Q: The target is the bacterial CRISPR-associated endoribonuclease Cas2: MYIIAVYDINTETREGRRALNKIFKLMKKYLIHIQKSVFEGELTKAQFQKMKLEVMQIIDPDCDSVIYFSSRDSRWLDKEVHGLGKDTTDNFI

The starting minibinder is: MSEAEKEMLKLMKELRAMVKSGNADKDDIQDILIKILIIIRNDKKLIKEFRKFLEEIIKELEKDDSPWAKSVKRKFDTALRIAKKLMQ

Backbone model:
Amino acid sequence: MYIIAVYDINTETREGRRALNKIFKLMKKYLIHIQKSVFEGELTKAQFQKMKLEVMQIIDPDCDSVIYFSSRDSRWLDKEVHGLGKDTTDNFI
Amino acid sequence: MSEAEKEMLKLMKELRAMVKSGNADKDDIQDILIKILIIIRNDKKLIKEFRKFLEEIIKELEKDDSPWAKSVKRKFDTALRIAKKLMQ
């Protein structure tokens, strides 16, 4: 399955700034960084569930948010990335 | 016109037809929304165009009280939130 993940972490506190650093590192473990707080990538259902549980251990649900937007079919992505990435250095990879 | 722009316009036309039908598969709609976001993610001009399209469709869906339209509107709302983040 293919996923876009977006998070907003409250950094007004020291704990929030620590959580921001932790969530960034966690997202890089599973997904590819696009920009800011936006990540993308292909995961199995099991990997996606594991990542979501780990995210919940880091965020404060009272002031933080994470949005997941998932697709059932990732085969179209492989065709698009090959065509776009041939002639340019790009953040797709 | 870039290949990314050509593909975005084609998919936007497809989304408009699906919304007009009033009964398209909601998961198919979500798959297309994600595909567009990935194609355009590095092109702020295209993201701006897609935001305008999303806002237009959301406004049309707000006129329809059906459970289908409410469900589809939530998917368009999510795509709009992601597009706004990509502009920051």

A: All structures and binding effects here are computed rather than measured.

Q: Up, down, or flat: how does I34V, in the binder's second helix, affect binding?

A: Up, by prediction, so this variant becomes the template, the design that later substitutions build on. The start has no reliable pose, leaving Ile34's contacts unknown, but Val34 sits against target Ile4, Phe69, Ser70 and Ser71. The smaller side chain probably fits these strands better.

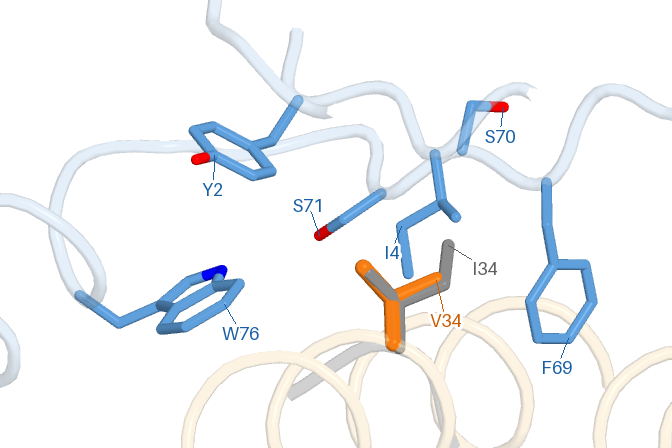
I34V, with the old side chain gray, the new one orange, and target residues including Ile4, Phe69 and Ser71 blue. In every panel, a dashed line is a polar contact in that particular model; only those that persist from model to model count as bonds in the text.

Q: Binder Gln30 touches target Phe69 and hydrogen-bonds to Ser70's backbone, while binder Ile38 meets target Tyr2, Ile4 and Glu40. Is Q30E with I38R an improvement?

A: No, a large predicted regression, with no dependable pose. Charges may be poorly tolerated on this largely hydrophobic surface, though either substitution could be responsible.

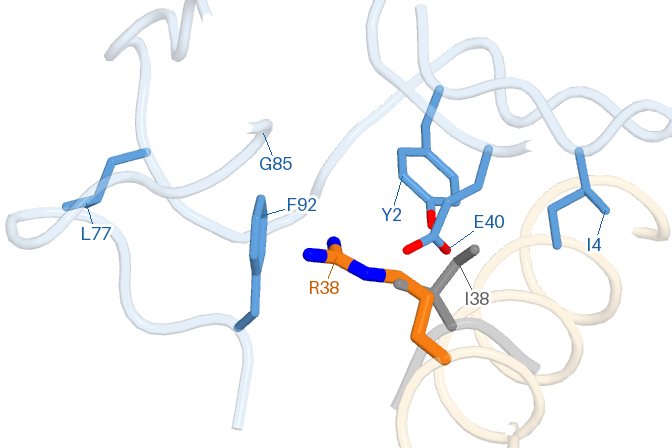
I38R with target Tyr2, Ile4 and Glu40.

Q: In helix 2, Asp31 hydrogen-bonds to target Ser71 and Arg72's backbone and pairs with that arginine's charge. Binder Lys35 touches target Trp76, and binder Leu37 meets target Ile4 and Phe69. Do D31M, K35E and L37M tighten binding?

A: No; predicted binding is far weaker and the placement uncertain. Losing Asp31's polar network is one plausible cause.

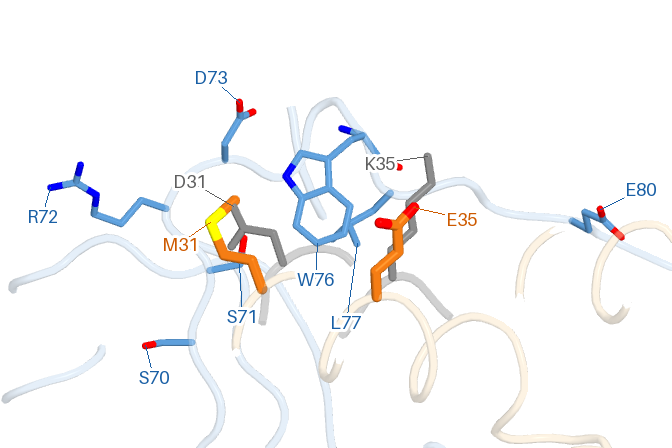
D31M and K35E with target Ser71, Arg72, Trp76 and Glu80.

Q: Binder Lys35 rests on target Trp76, and binder loop residue Asn42 grazes target Ile34. How would K35R with N42Y change the interaction?

A: It is predicted to strengthen, and both join the template. Arg35 keeps the Trp76 contact and adds a salt bridge to target Glu80, while Tyr42 lies against target Ile34. These gains may outweigh the contacts that binder Leu86 and Gln88 lose with target Gln35 and Lys36.

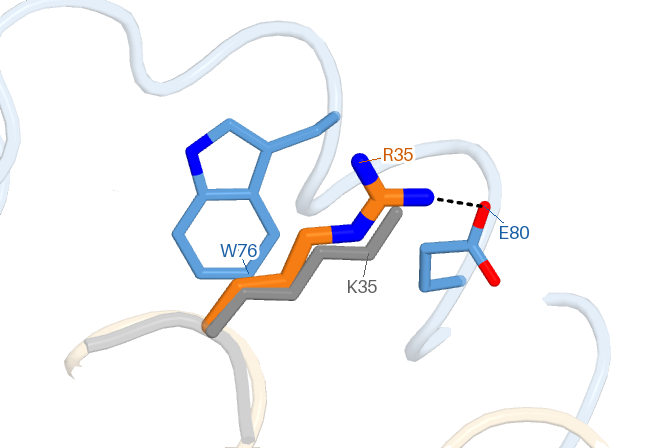
K35R with target Trp76 and Glu80.

Q: Binder Ile38 contacts target Tyr2, Ile4, Glu40 and Trp76. In helix 4, Arg81 meets target Ile67 and Met87 brushes target Gln35. Should I prioritize I38V, R81I and M87L?

A: Yes; predicted binding rises, and all three carry forward. Val38 keeps its neighbors except Glu40, while Ile81 and Leu87 keep theirs. Binder Leu86 regains target Gln35, and binder Ile82 loses target Val6. Isoleucine may suit hydrophobic Ile67 better than arginine, but its contribution isn't isolated.

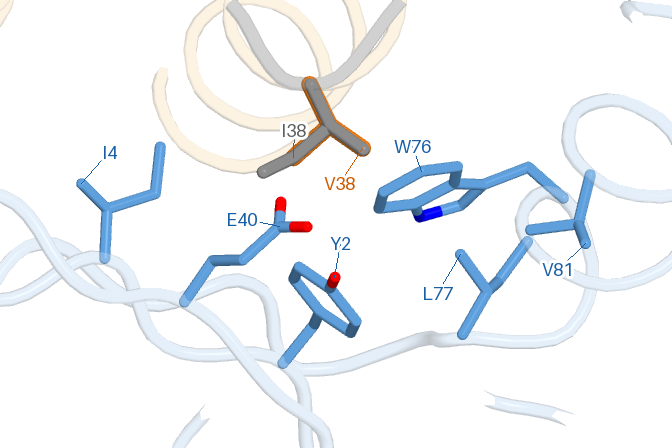
I38V with target Tyr2, Ile4, Glu40 and Trp76.

Q: Binder Leu33, in helix 2, leans on target Phe69. Up, down, or flat for L33K?

A: Sharply down in the prediction, with no convincing pose. The aromatic ring probably needs a hydrophobic neighbor here.

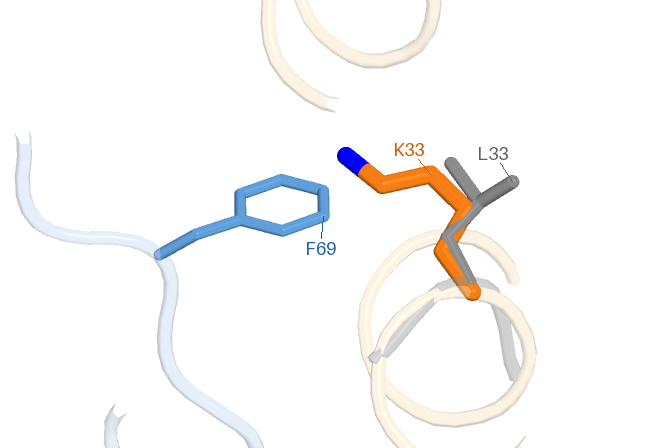
L33K drawn on the template's pose, with target Phe69.

Q: Binder Val34 touches target Ile4, Phe69, Ser70 and Ser71; binder Val38 touches target Tyr2, Ile4 and Trp76; binder Leu87 skims target Gln35. Is reverting them with V34I, V38I and L87M an improvement?

A: No, a large computed regression. Ile34 adds target Trp76, Ile38 adds target Glu40, and Met87 stays peripheral. The extra bulk may crowd the interface, consistent with the earlier gain from I34V alone.

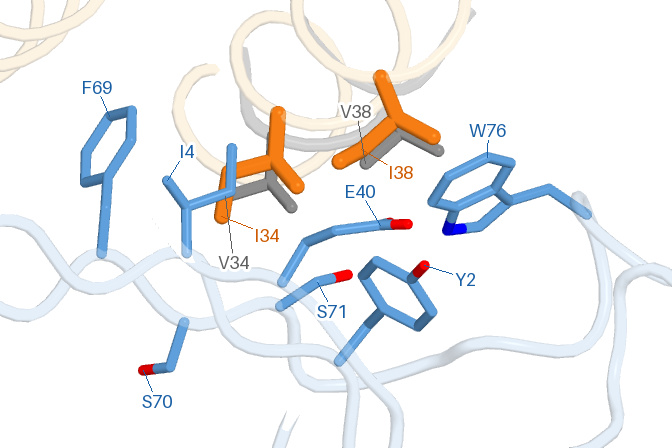
V34I and V38I with target Tyr2, Ile4, Phe69 and Trp76.

Q: Binder Glu7, in helix 1, touches the similarly charged target Glu80. Does the E7D variant bind more tightly?

A: No, predicted binding is essentially unchanged, so the template keeps Glu7. Binder Ile82 regains target Val6, but Asp7 remains near Glu80, presumably preserving any repulsion.

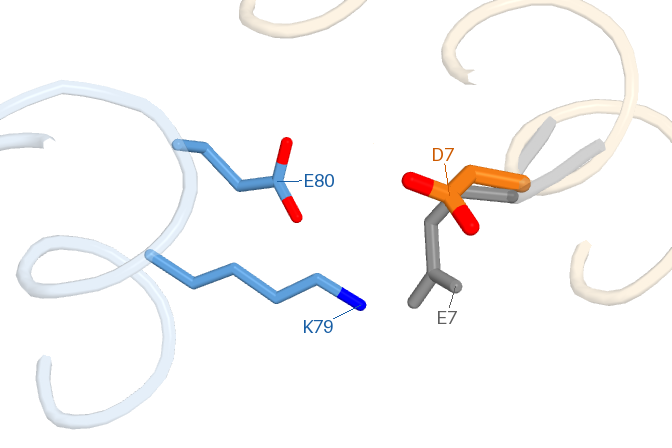
E7D with target Lys79 and Glu80.

Q: Binder Ile57, in helix 3, has no consistent target contact. Binder Leu86 touches target Gln35 and Val38, with a backbone hydrogen bond to Gln35. How would I57T with L86Y change the interaction?

A: It is expected to strengthen, and both enter the template. Tyr86 retains only target Val38, Thr57 makes no lasting contact, and the binder's own Val38 gains target Glu40. These contacts don't clearly explain the gain.

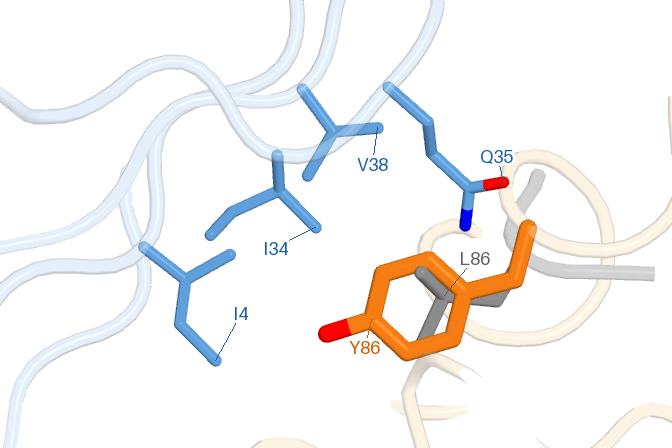
L86Y with target Gln35 and Val38.

Q: In helix 4, Lys75 grazes target Phe69 and Tyr86 rests on target Val38. Should I prioritize K75Q with Y86L?

A: No; predicted binding falls. Gln75 still grazes Phe69, while Leu86 keeps Val38 and restores both interactions with target Gln35. Tyrosine may suit this edge better, although K75Q could contribute.

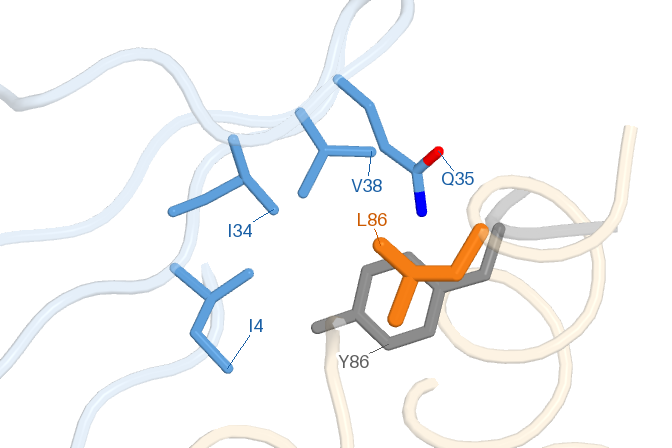
Y86L with target Gln35 and Val38.

Q: Binder Val34 now meets target Phe69, Ser70, Ser71 and Trp76. Up, down, or flat for V34L?

A: Far down, as modelled, although Leu34 also reaches target Tyr2 and Ile4. Like isoleucine, leucine is probably too large for the helix to seat well.

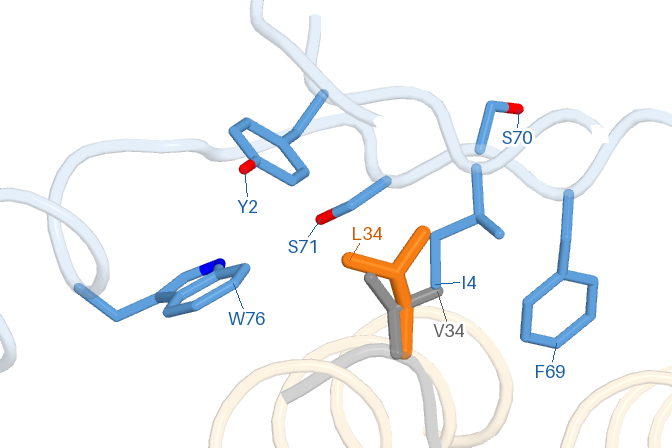
V34L with target Tyr2, Ile4, Phe69 and Trp76.

Q: Binder Gln30 and Leu33 touch target Phe69, and Gln30 bonds to target Ser70's backbone. Binder Arg35 engages target Trp76 and Glu80. Are Q30Y, L33T and R35M an improvement?

A: No, a severe predicted regression, without a trustworthy pose. Giving up a hydrogen bond, hydrophobic packing and a salt bridge together may explain it.

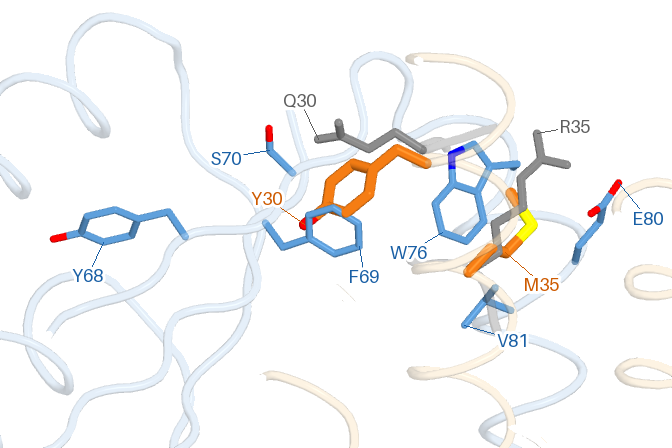
R35M and Q30Y drawn on the template's pose, with target Phe69, Ser70, Trp76 and Glu80.

Q: Binder Tyr42 and Tyr86 lie against target Ile34 and Val38, respectively. Does Y42N with Y86L bind more tightly?

A: No; computed binding is weaker. Asn42 hardly reaches target Ile34, while Leu86 touches target Gln35 and Val38. Aromatic rings may cover this hydrophobic patch better, though neither tyrosine is tested alone.

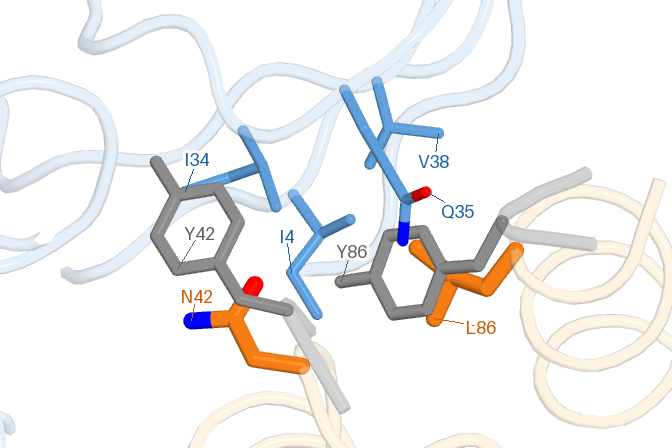
Y86L and Y42N with target Ile34, Gln35 and Val38.

Q: Binder Asp27, in helix 2, lies against target Arg72 in a salt bridge. How would D27W change the interaction?

A: It is predicted to weaken. Trp27 still touches Arg72 and makes a backbone hydrogen bond with it, which apparently cannot replace the charge pairing.

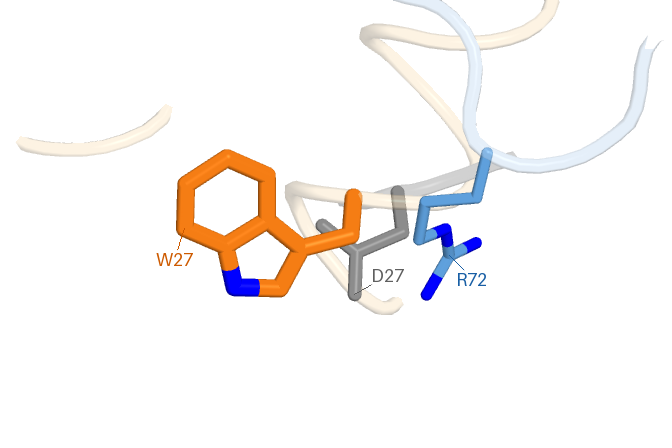
D27W with target Arg72.

Q: Binder Arg41, in helix 2, touches target Ile34 and forms a salt bridge with Glu40. Binder Thr78, in helix 4, meets target Phe69. Should I prioritize R41V with T78S?

A: No; predicted binding falls steeply. Val41 scarcely reaches either partner, while Ser78 keeps Phe69. Target Glu40 loses binder Val38 but gains packing and a hydrogen bond from binder Tyr86, and binder Lys85 adds a backbone hydrogen bond with target Gln35. The lost salt bridge seems the likeliest cause, though T78S may contribute.

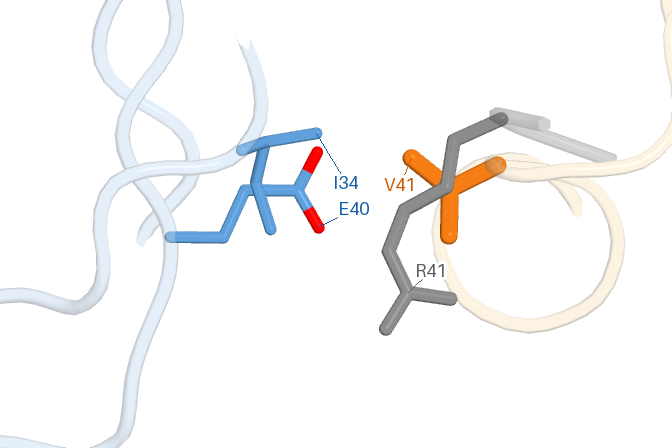
R41V with target Ile34 and Glu40.

Q: Binder Gln30 touches target Phe69 and bonds to Ser70's backbone. Up, down, or flat for Q30K?

A: Far down, by prediction. Lys30 touches both residues but lacks the hydrogen bond. Glutamine's neutral amide probably matters, which also fits the variants containing glutamate or tyrosine here.

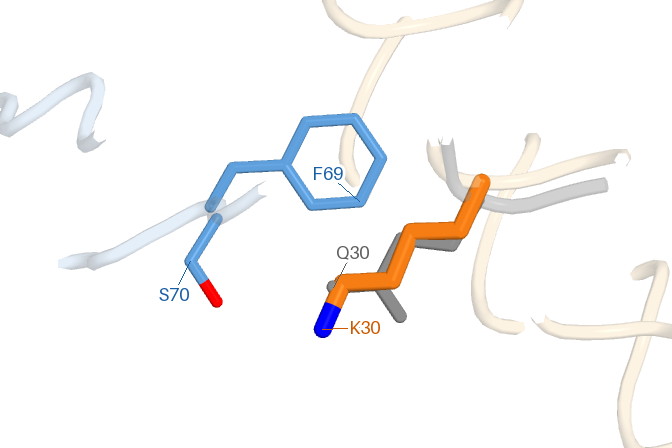
Q30K with target Phe69 and Ser70.

Q: Binder Glu7 sits near target Glu80, and binder Val34 meets target Phe69, Ser70, Ser71 and Trp76. Is E7K with V34L an improvement?

A: No, a large predicted regression, although Lys7 forms a salt bridge with Glu80. Leu34 trades target Trp76 for Ile4, and binder Val38 loses target Ile4 and Glu40. Leucine probably dominates, since V34L alone also fares far worse.

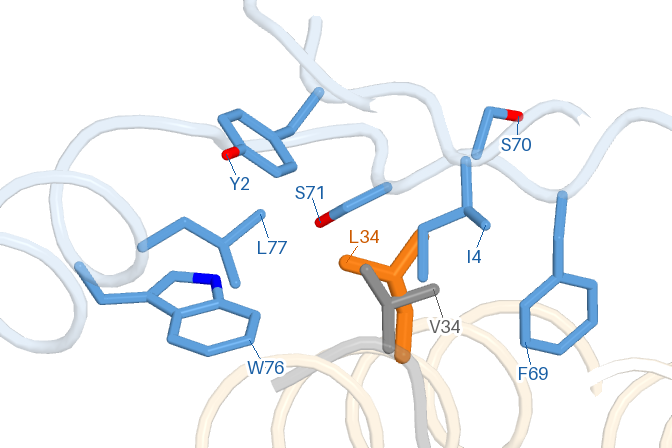
V34L with target Ile4, Phe69, Ser71 and Trp76.

Q: Which design comes out best overall?

A: The template carrying I34V, K35R, I38V, N42Y, I57T, R81I, L86Y and M87L. It has a confidently modelled interface and is predicted to bind far better than the start.

Its sequence is: MSEAEKEMLKLMKELRAMVKSGNADKDDIQDILVRILVIIRYDKKLIKEFRKFLEETIKELEKDDSPWAKSVKRKFDTALIIAKKYLQ

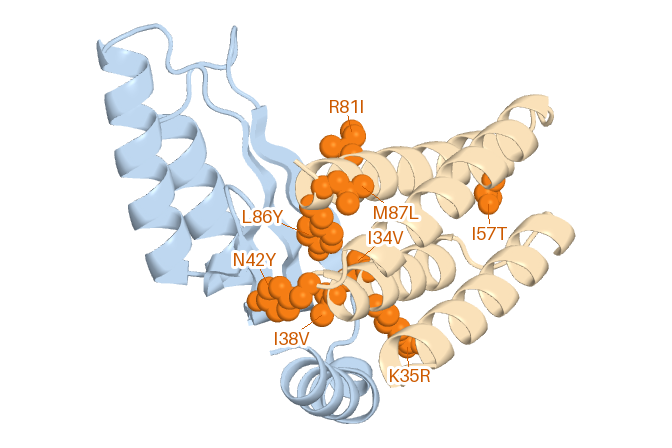
The final complex, with the target pale blue, the binder pale orange and side chains that differ from the start as orange spheres.

Q: What does this target want from a binder?

A: The predictions favor a snug hydrophobic face against target Tyr2, Ile4 and Phe69, built from binder Leu33, Val34, Leu37 and Val38. The clearest preference is for a small valine at 34.

Around that face, they favor matched polar groups: binder Gln30 for target Ser70's backbone, Asp27 and Asp31 for target Arg72, Arg35 for target Glu80, and Arg41 for target Glu40. Binder Tyr42, Ile81 and Tyr86 cover hydrophobic spots at the edges. Among these positions, only 27, 30, 33 and 34 have support from single substitutions.

The predictions argue against extra bulk at 34, lysine at 30 or 33, and giving up salt bridges, even when new contacts appear in exchange.